The site on this nitrilase-related carbon-nitrogen hydrolase from an unclassified Psychrobacter posed a problem of mixed chemistry. Its helices, loops and strands placed charged side chains and exposed backbone among histidine, tyrosine and proline rings, so a binder had to satisfy polar groups while covering nonpolar ones. All structures and binding effects described here were computed, and none was measured.

Target sequence: MNDQANKPHLITAAIQMNSQQDIEKNLAAIKAAISDASHQGAHLVVLPENCCSMGEQFATAERFDALSATIANYASTYGVYVLAGSLPCPYRPDGVIVPDGRLRQVSQLFAPDGTRVHAMTKFTYSRRR

Starting antibody Fv: VH: EVQLVESGGGLVQPGGSLRLSCAASGFTVSNYHIHWVRQAPGKGLEWVGLIRDFLGLTIYDPKFQDRATISADNSKNTAYLQMNSLRAEDTAVYYCARGSATELSYWGQGTLVTVSS VL: DIQMTQSPSSLSASVGDRVTITCRASRDVDYDLNWYQQKPGKAPKVLIYYTDRLQEGVPSRFSGSGSGTDYTLTISSLQPEDFATYYCLQSYEKPNTFGQGTKVEIK

The two are predicted to dock like this:
Amino acid sequence: MNDQANKPHLITAAIQMNSQQDIEKNLAAIKAAISDASHQGAHLVVLPENCCSMGEQFATAERFDALSATIANYASTYGVYVLAGSLPCPYRPDGVIVPDGRLRQVSQLFAPDGTRVHAMTKFTYSRRR
Amino acid sequence: EVQLVESGGGLVQPGGSLRLSCAASGFTVSNYHIHWVRQAPGKGLEWVGLIRDFLGLTIYDPKFQDRATISADNSKNTAYLQMNSLRAEDTAVYYCARGSATELSYWGQGTLVTVSS
Amino acid sequence: DIQMTQSPSSLSASVGDRVTITCRASRDVDYDLNWYQQKPGKAPKVLIYYTDRLQEGVPSRFSGSGSGTDYTLTISSLQPEDFATYYCLQSYEKPNTFGQGTKVEIK
Repeated sequence: MNDQANKPHLITAAIQMNSQQDIEKNLAAIKAAISDASHQGAHLVVLPENCCSMGEQFATAERFDALSATIANYASTYGVYVLAGSLPCPYRPDGVIVPDGRLRQVSQLFAPDGTRVHAMTKFTYSRRR
Repeated sequence: EVQLVESGGGLVQPGGSLRLSCAASGFTVSNYHIHWVRQAPGKGLEWVGLIRDFLGLTIYDPKFQDRATISADNSKNTAYLQMNSLRAEDTAVYYCARGSATELSYWGQGTLVTVSS
Repeated sequence: DIQMTQSPSSLSASVGDRVTITCRASRDVDYDLNWYQQKPGKAPKVLIYYTDRLQEGVPSRFSGSGSGTDYTLTISSLQPEDFATYYCLQSYEKPNTFGQGTKVEIK
């Protein structure tokens, strides 16, 4: 890391990980990676798409609020911005459950105090039965 | 070449105020978490709070929050701890340290604050 | 606040001894546990962060372990420069809180 006195620079860490089906194992890997990036002086940590699971997307979406809260807590613990690349979300942007079980892949930016300061839909897709 | 130097300690009367300085060299102070930690004579370490100025983040131990202010002046590459309403139990060596929000990697030498009538 | 309790408060040991210091948290700190060394008249120095990650420049005789509420610092073969006071720090939840310290003295 290269700093000069009185001249701040944005330090960004992009995390590479091989997300698995086990959500709890992925969260542990995310936490450890954010900790390491924060130790190295990162201001912003960028997580990959589907960072919490490459497994069943609809089951992961059922946990959207809890997973988002966990990542927000990591941002506050380590005092950094965290961009969660994507999570499957069962809500419309207005917060209402999408009819017929559609999902959005949503990117979220969490501030160092744990608040979500931005969210963006990447794409929407339908559930298959 | 990362260095932090605390200054501004000394003798102060109960009820008084003091501003401690943490002058940084070898890095830009606003880019890192700067912590304040104190240690009463013969006692353990006590965390006071932190700032990460570039991110607009300041966090205090609640027991200091109503009388402590942590700030930074980027033009002087210096962080500050302002303490008001000082008491005898605030007598301590005050350290500043650079790190992350979770660990304190580089420490200054400390500055002694003595609160006595 | 999360309270951190270190054991023992002090110990006497000889050069070459294996030394174990423990730190117990009042609540789960989920690996956000660090260890610091402080010599008399000096500022503390970080040894280990995130439970078991060795800070750059710290000798490999220092190691950390633990999970949940129980964490351990181990010095595998004590050296003359290791006589100091050791502190744990939890950083899972603000305010960060230190243990009360463990003094390691010459036997």

The prefixes H: and L: mark the binder's heavy and light chains, and unprefixed residues belong to the target. Numbering runs sequentially along each chain. Each variant was built on the running best and compared with it.

The H:S105E variant was predicted to keep the affinity of the starting design. Serine and glutamate at this CDR-H3 position both only grazed His39, so the added charge found no firm partner. The mutation was not kept.

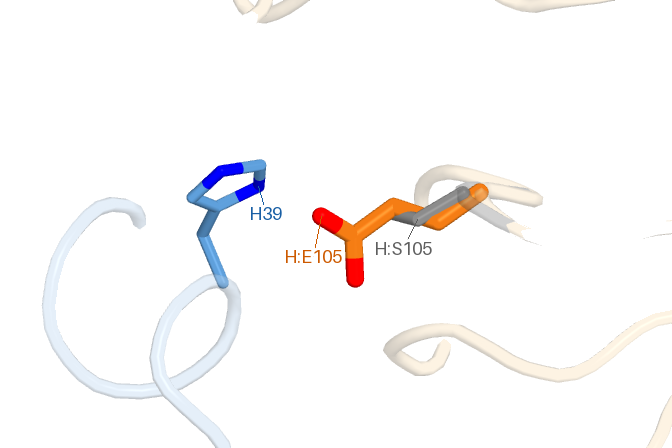
H:S105E beside His39, with the old side chain in gray, the new one in orange and the target in blue. In every panel, a dashed line is a polar contact in that particular model; the text follows the consensus of the predictions, so the two can differ.

The L:R53T variant was expected to show weaker binding than the running best. In CDR-L2, L:Arg53 had formed a salt bridge with Asp36 and a hydrogen bond to the Ala32 backbone. Threonine, short and uncharged, made no lasting contact, which probably explained the loss. Arginine stayed.

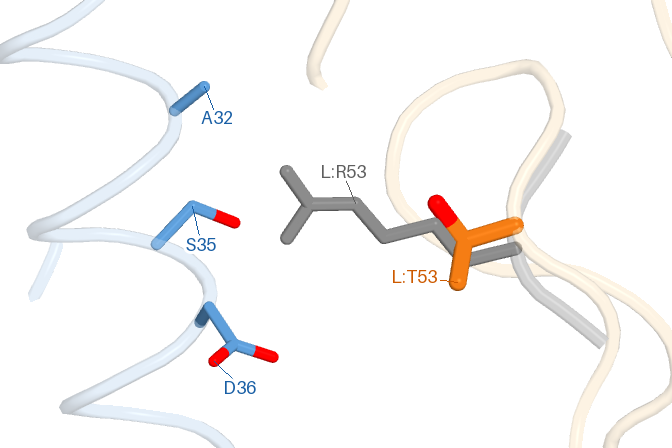
L:R53T with Ala32, Ser35 and Asp36.

With H:G26L, L:D30G and L:R53P together, the binder was modelled to bind less readily. H:26 in CDR-H1 stayed clear of the target. Glycine at L:30 in CDR-L1 kept the backbone hydrogen bond to Lys31 but could not pack against it, and proline lost both interactions of L:Arg53. The L:Tyr92 backbone bond to Thr77 also disappeared. Losing the arginine was a plausible cause, though not a separable one, and the set was dropped.

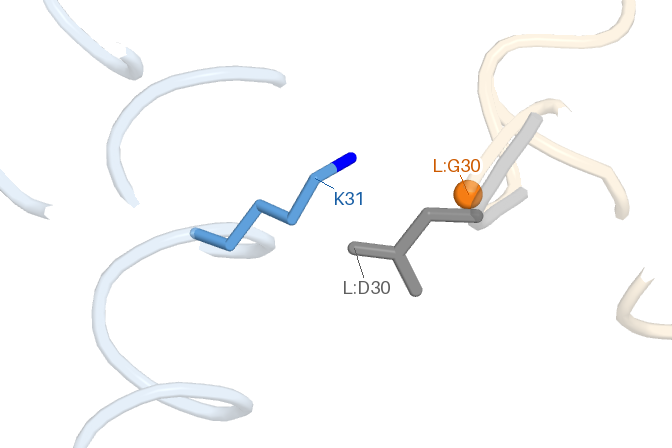
L:D30G next to Lys31.

In our computational screen, L:Q55E was predicted to leave binding unchanged. Glutamate in CDR-L2 turned a glancing contact with His39 into a hydrogen bond, and H:Thr28 gained one to the Ala5 backbone. His39 already had partners in H:Glu103 and L:Tyr49, so another may have added little. The mutation was set aside.

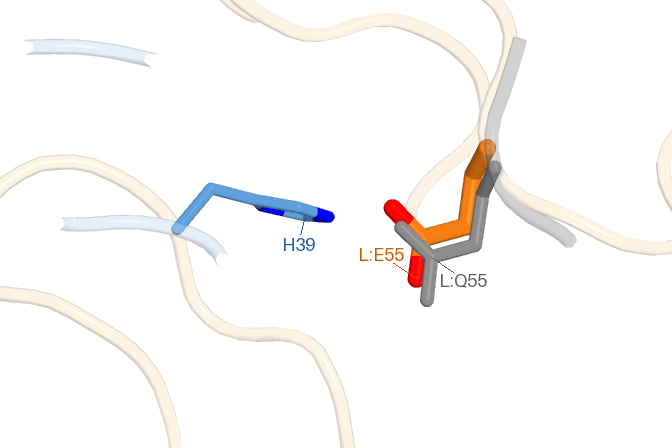
L:Q55E next to His39.

The L:E93R variant was predicted to retain the affinity of the running best. Glutamate at this CDR-L3 position had no stable contact, and the longer arginine merely brushed Asn73 and Thr77. The starting design remained in place.

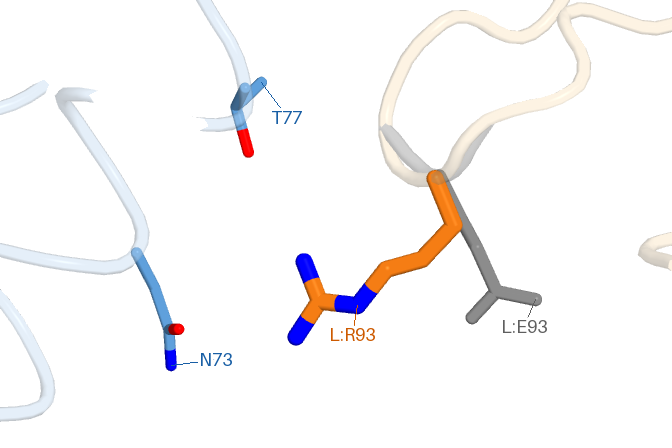
L:E93R with Asn73 and Thr77.

The variant combining H:Y32L, H:S105E and L:E93R was expected to bind more strongly and became the running best. In CDR-H1, H:Tyr32 had packed against Gly41, which leucine only skimmed. H:Glu105 still grazed His39, while L:Arg93 now rested on Asn73. Ala32 lost its contacts with L:Tyr50 and L:Arg53. Since the other two mutations had been neutral singly, either the leucine or the combination could have been responsible. The contacts offered no clear explanation.

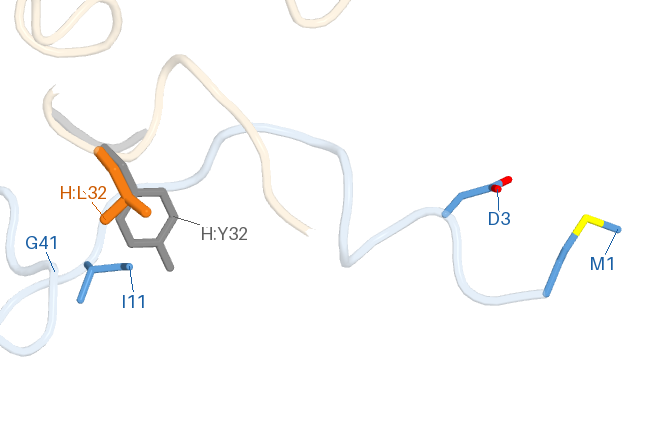
H:Y32L with Met1, Asp3, Ile11 and Gly41.

Given L:Y92N, the binder was modelled to bind more readily, and the mutation was carried forward. Asparagine in CDR-L3 gave up the tyrosine's packing on Lys31 but preserved the backbone hydrogen bond to Thr77, while H:Arg52 gained a hydrogen bond to His43. A smaller polar side chain may have fitted more easily beside the charged lysine.

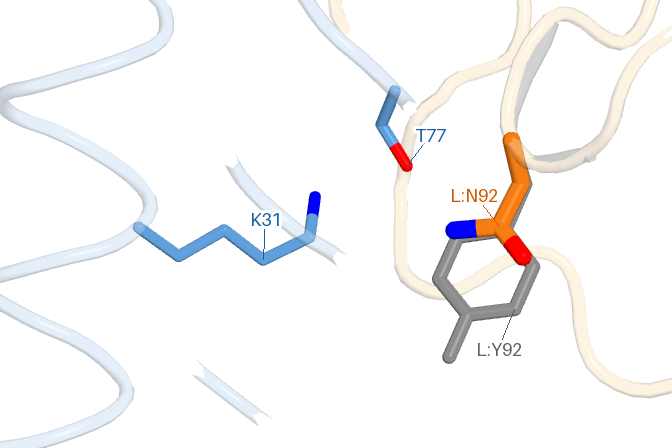
L:Y92N with Lys31 and Thr77.

H:R52N together with L:K94R was predicted to strengthen binding, and both entered the running best. In CDR-H2, H:Arg52 had hydrogen-bonded to the Gly41 and Ala42 backbones and had both bonded to and packed on His43, which asparagine scarcely reached. At L:94 in CDR-L3, arginine kept the lysine's hydrogen bond to the Thr77 backbone. H:Thr28 and H:Ser30 gained packing on Pro8, while H:His33 stopped packing on Gly79. Removing a bulky, charged residue may have let CDR-H1 settle, outweighing the lost bonds.

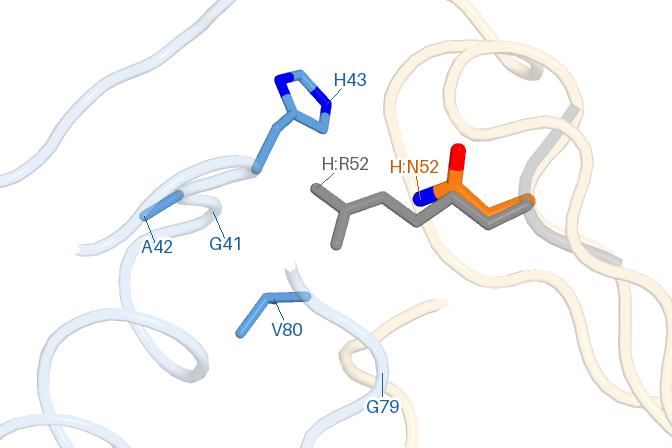
H:R52N with Gly41, Ala42, His43, Gly79 and Val80.

The L:Y50M variant was predicted to match the affinity of the running best. Tyrosine in CDR-L2 had lain against Ala32 and Ser35, whereas methionine lay against Lys31 and Ser35. Salt bridges formed from L:Asp30 to Lys31 and from L:Arg53 to Asp36, and H:Leu57 left Gly79. A flexible nonpolar chain apparently covered this helix as well as a ring did. Tyrosine was retained.

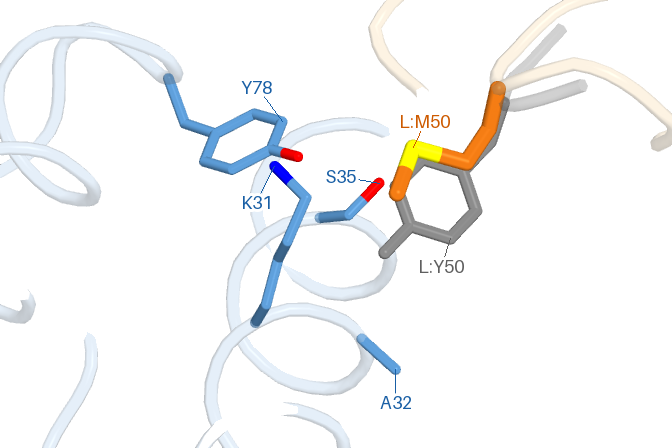
L:Y50M with Lys31, Ala32, Ser35 and Tyr78.

The H:H33N variant was expected to show binding on par with the running best and was not adopted. Asparagine in CDR-H1 lost the histidine's hydrogen bond to the Gly79 backbone, and H:Leu57 again left Gly79, while L:Tyr50 gained a hydrogen bond to Lys31. The histidine's bond thus seemed dispensable or easily offset.

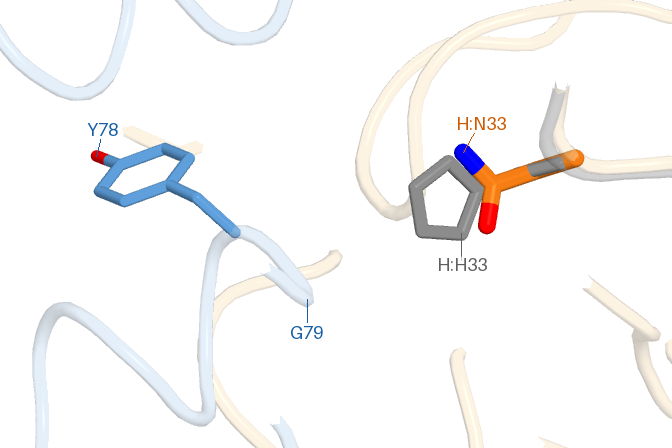
H:H33N with Tyr78 and Gly79.

Carrying H:N31I and L:Y49R, the binder was modelled to bind as before. Isoleucine in CDR-H1 kept the packing on Pro8 and the backbone bond to His43, but lost the asparagine's bond to the His9 backbone and its packing on His43. At framework position L:49, arginine bonded to and packed on His39 as tyrosine had. L:Tyr50 gained a bond to Lys31, while H:Thr28 and H:Ser30 left Pro8 and H:Asn74 released the Asn6 backbone. These changes may have balanced, and neither mutation was kept.

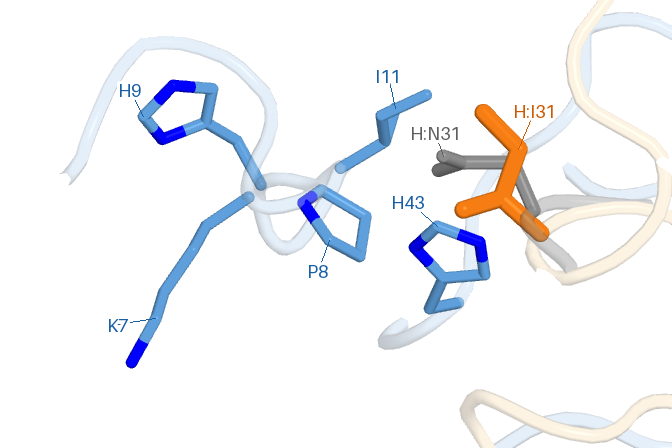
H:N31I with Lys7, Pro8, His9, Ile11 and His43.

In the screen, the reversion L:R94K was predicted to leave binding unchanged. Both long, basic side chains hydrogen-bonded to the Thr77 backbone. This suggested that H:R52N had supplied most of the gain when it arrived with L:K94R. Arginine remained at L:94.

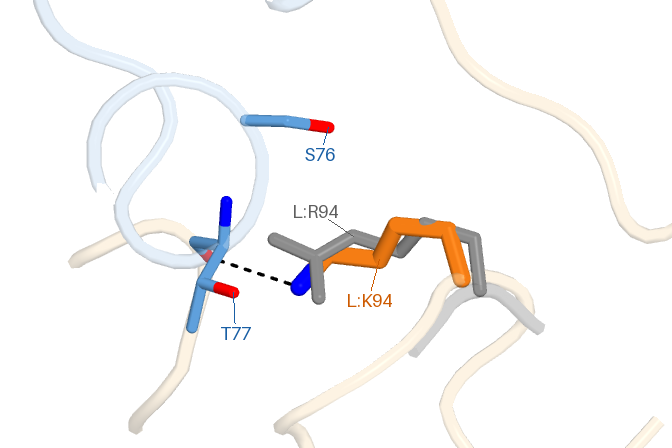
L:R94K with Ser76 and Thr77.

The variant with L:D32F and L:Y50V was predicted to lose affinity. In CDR-L1, L:Asp32 had made a salt bridge with Lys31 and both bonded to and packed on Tyr78. Phenylalanine touched Lys31, Thr77 and Tyr78 but could offer neither polar interaction. Valine withdrew from Ala32 and only brushed Ser35. L:Asp30 traded packing on Lys31 for a salt bridge, and H:Ser100 left Ser38. Lost polar pairing or poorer helix coverage could each have contributed, and the pair was discarded.

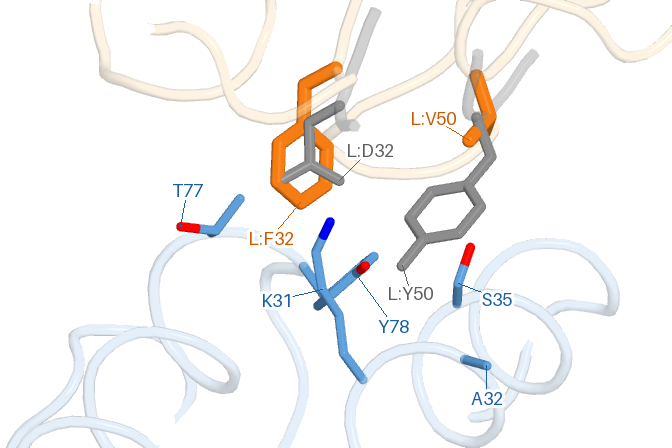
L:D32F and L:Y50V with Lys31, Ala32, Ser35, Thr77 and Tyr78.

The variant with H:F54L and H:L57I was expected to bind about as well as the running best. In CDR-H2, H:Leu54 held Leu10 and His43 but gave up the phenylalanine's reach to Pro8 and His9. H:Ile57 held Pro112 but not Gly79. Sizeable hydrophobic residues apparently preserved the packing that mattered. Neither mutation was carried forward.

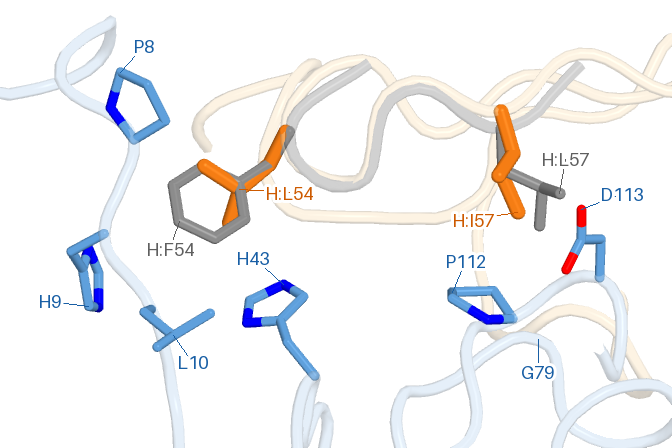
H:F54L and H:L57I with Pro8, His9, Leu10, His43, Gly79 and Pro112.

With H:L57A and L:R94K, the binder was modelled to bind far less readily. Alanine lost the leucine's contacts with Gly79 and Pro112, while lysine kept the bond to Thr77. The antibody shifted on the target: H:Thr28, H:Ser30 and H:Asn31 left Pro8, and CDR-H1 instead met Ile11, Gln40 and His43. Because L:R94K alone had been neutral, the alanine was the likely cause, presumably by removing a hydrophobic anchor on Pro112. The running best stood.

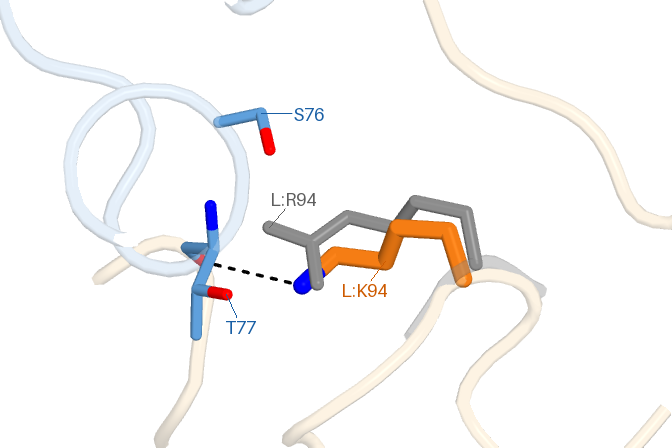
L:R94K with Ser76 and Thr77.

The combination of H:S30Y, H:N52K and L:D30N was predicted to weaken binding greatly and was rejected. The mutated positions changed little in their contacts: H:Tyr30 in CDR-H1 still packed on Pro8, H:Lys52 grazed His43, and L:Asn30 kept its packing and backbone bond with Lys31. Nearby, H:Thr28 left Pro8, H:Phe54 left His9 and H:Leu55 left His43. Added bulk or positive charge may have disturbed the heavy-chain loops, and neutralizing L:30 may have reduced attraction to Lys31, but no single cause could be assigned.

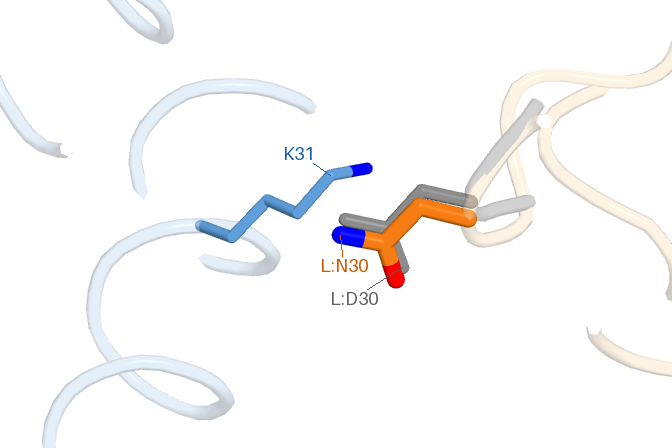
L:D30N next to Lys31.

The variant with L:D32A and L:R94Y was predicted to lose affinity and was not kept. Alanine barely reached Lys31, forfeiting the aspartate's salt bridge and its contacts with Tyr78. Tyrosine bonded to the backbone of Ser76 instead of Thr77. L:Asp30, L:Tyr50 and L:Asn92 all gained interactions with Lys31, while H:Asn74 lost its bond to Asn6. Both variants lacking L:Asp32 fared worse, pointing to a role for its carboxylate, although each carried a second mutation.

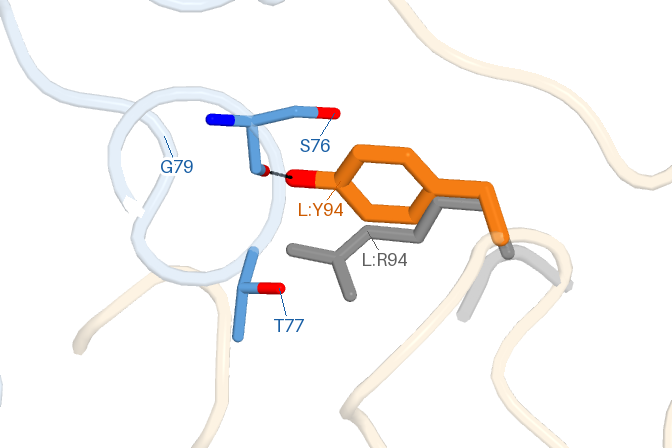
L:R94Y with Ser76, Thr77 and Gly79.

The overall best carried H:Y32L, H:R52N, H:S105E, L:Y92N, L:E93R and L:K94R. It was predicted to bind far better than the starting design, with a confidently modelled interface.

Final sequence: VH: EVQLVESGGGLVQPGGSLRLSCAASGFTVSNLHIHWVRQAPGKGLEWVGLINDFLGLTIYDPKFQDRATISADNSKNTAYLQMNSLRAEDTAVYYCARGSATELEYWGQGTLVTVSS VL: DIQMTQSPSSLSASVGDRVTITCRASRDVDYDLNWYQQKPGKAPKVLIYYTDRLQEGVPSRFSGSGSGTDYTLTISSLQPEDFATYYCLQSNRRPNTFGQGTKVEIK

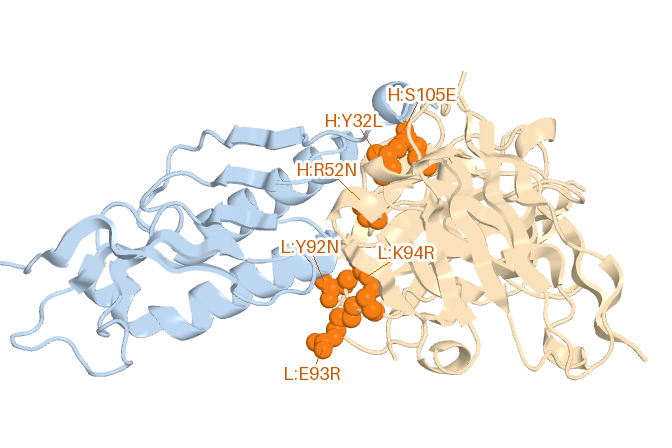
The whole final complex, with the target in pale blue, the binder in pale orange and side chains that differ from the start as orange spheres.

On the heavy chain, the predictions favored sizeable hydrophobic side chains at H:54, H:55 and H:57, covering Leu10, His43, Tyr81 and Pro112, with CDR-H1 seated on Pro8. Leucine or isoleucine served at H:57, whereas alanine was the clearest substitution to avoid. At H:52, compact, neutral asparagine appeared preferable to a long basic residue, despite making fewer bonds. CDR-H3 rested on Ser38, His39, Thr77 and Tyr78, with H:Glu103 bonded to His39.

On the light chain, the predictions favored aspartate at L:32 to pair with Lys31 and Tyr78, tyrosine or methionine at L:50 over Ser35, asparagine over tyrosine at L:92, and lysine or arginine at L:94 for the Thr77 backbone. They also supported keeping L:Arg53, although its salt bridge to Asp36 came and went. Variants that shortened L:53 or made L:32 nonpolar were predicted to bind less well, and an extra hydrogen bond to His39 brought no computed benefit.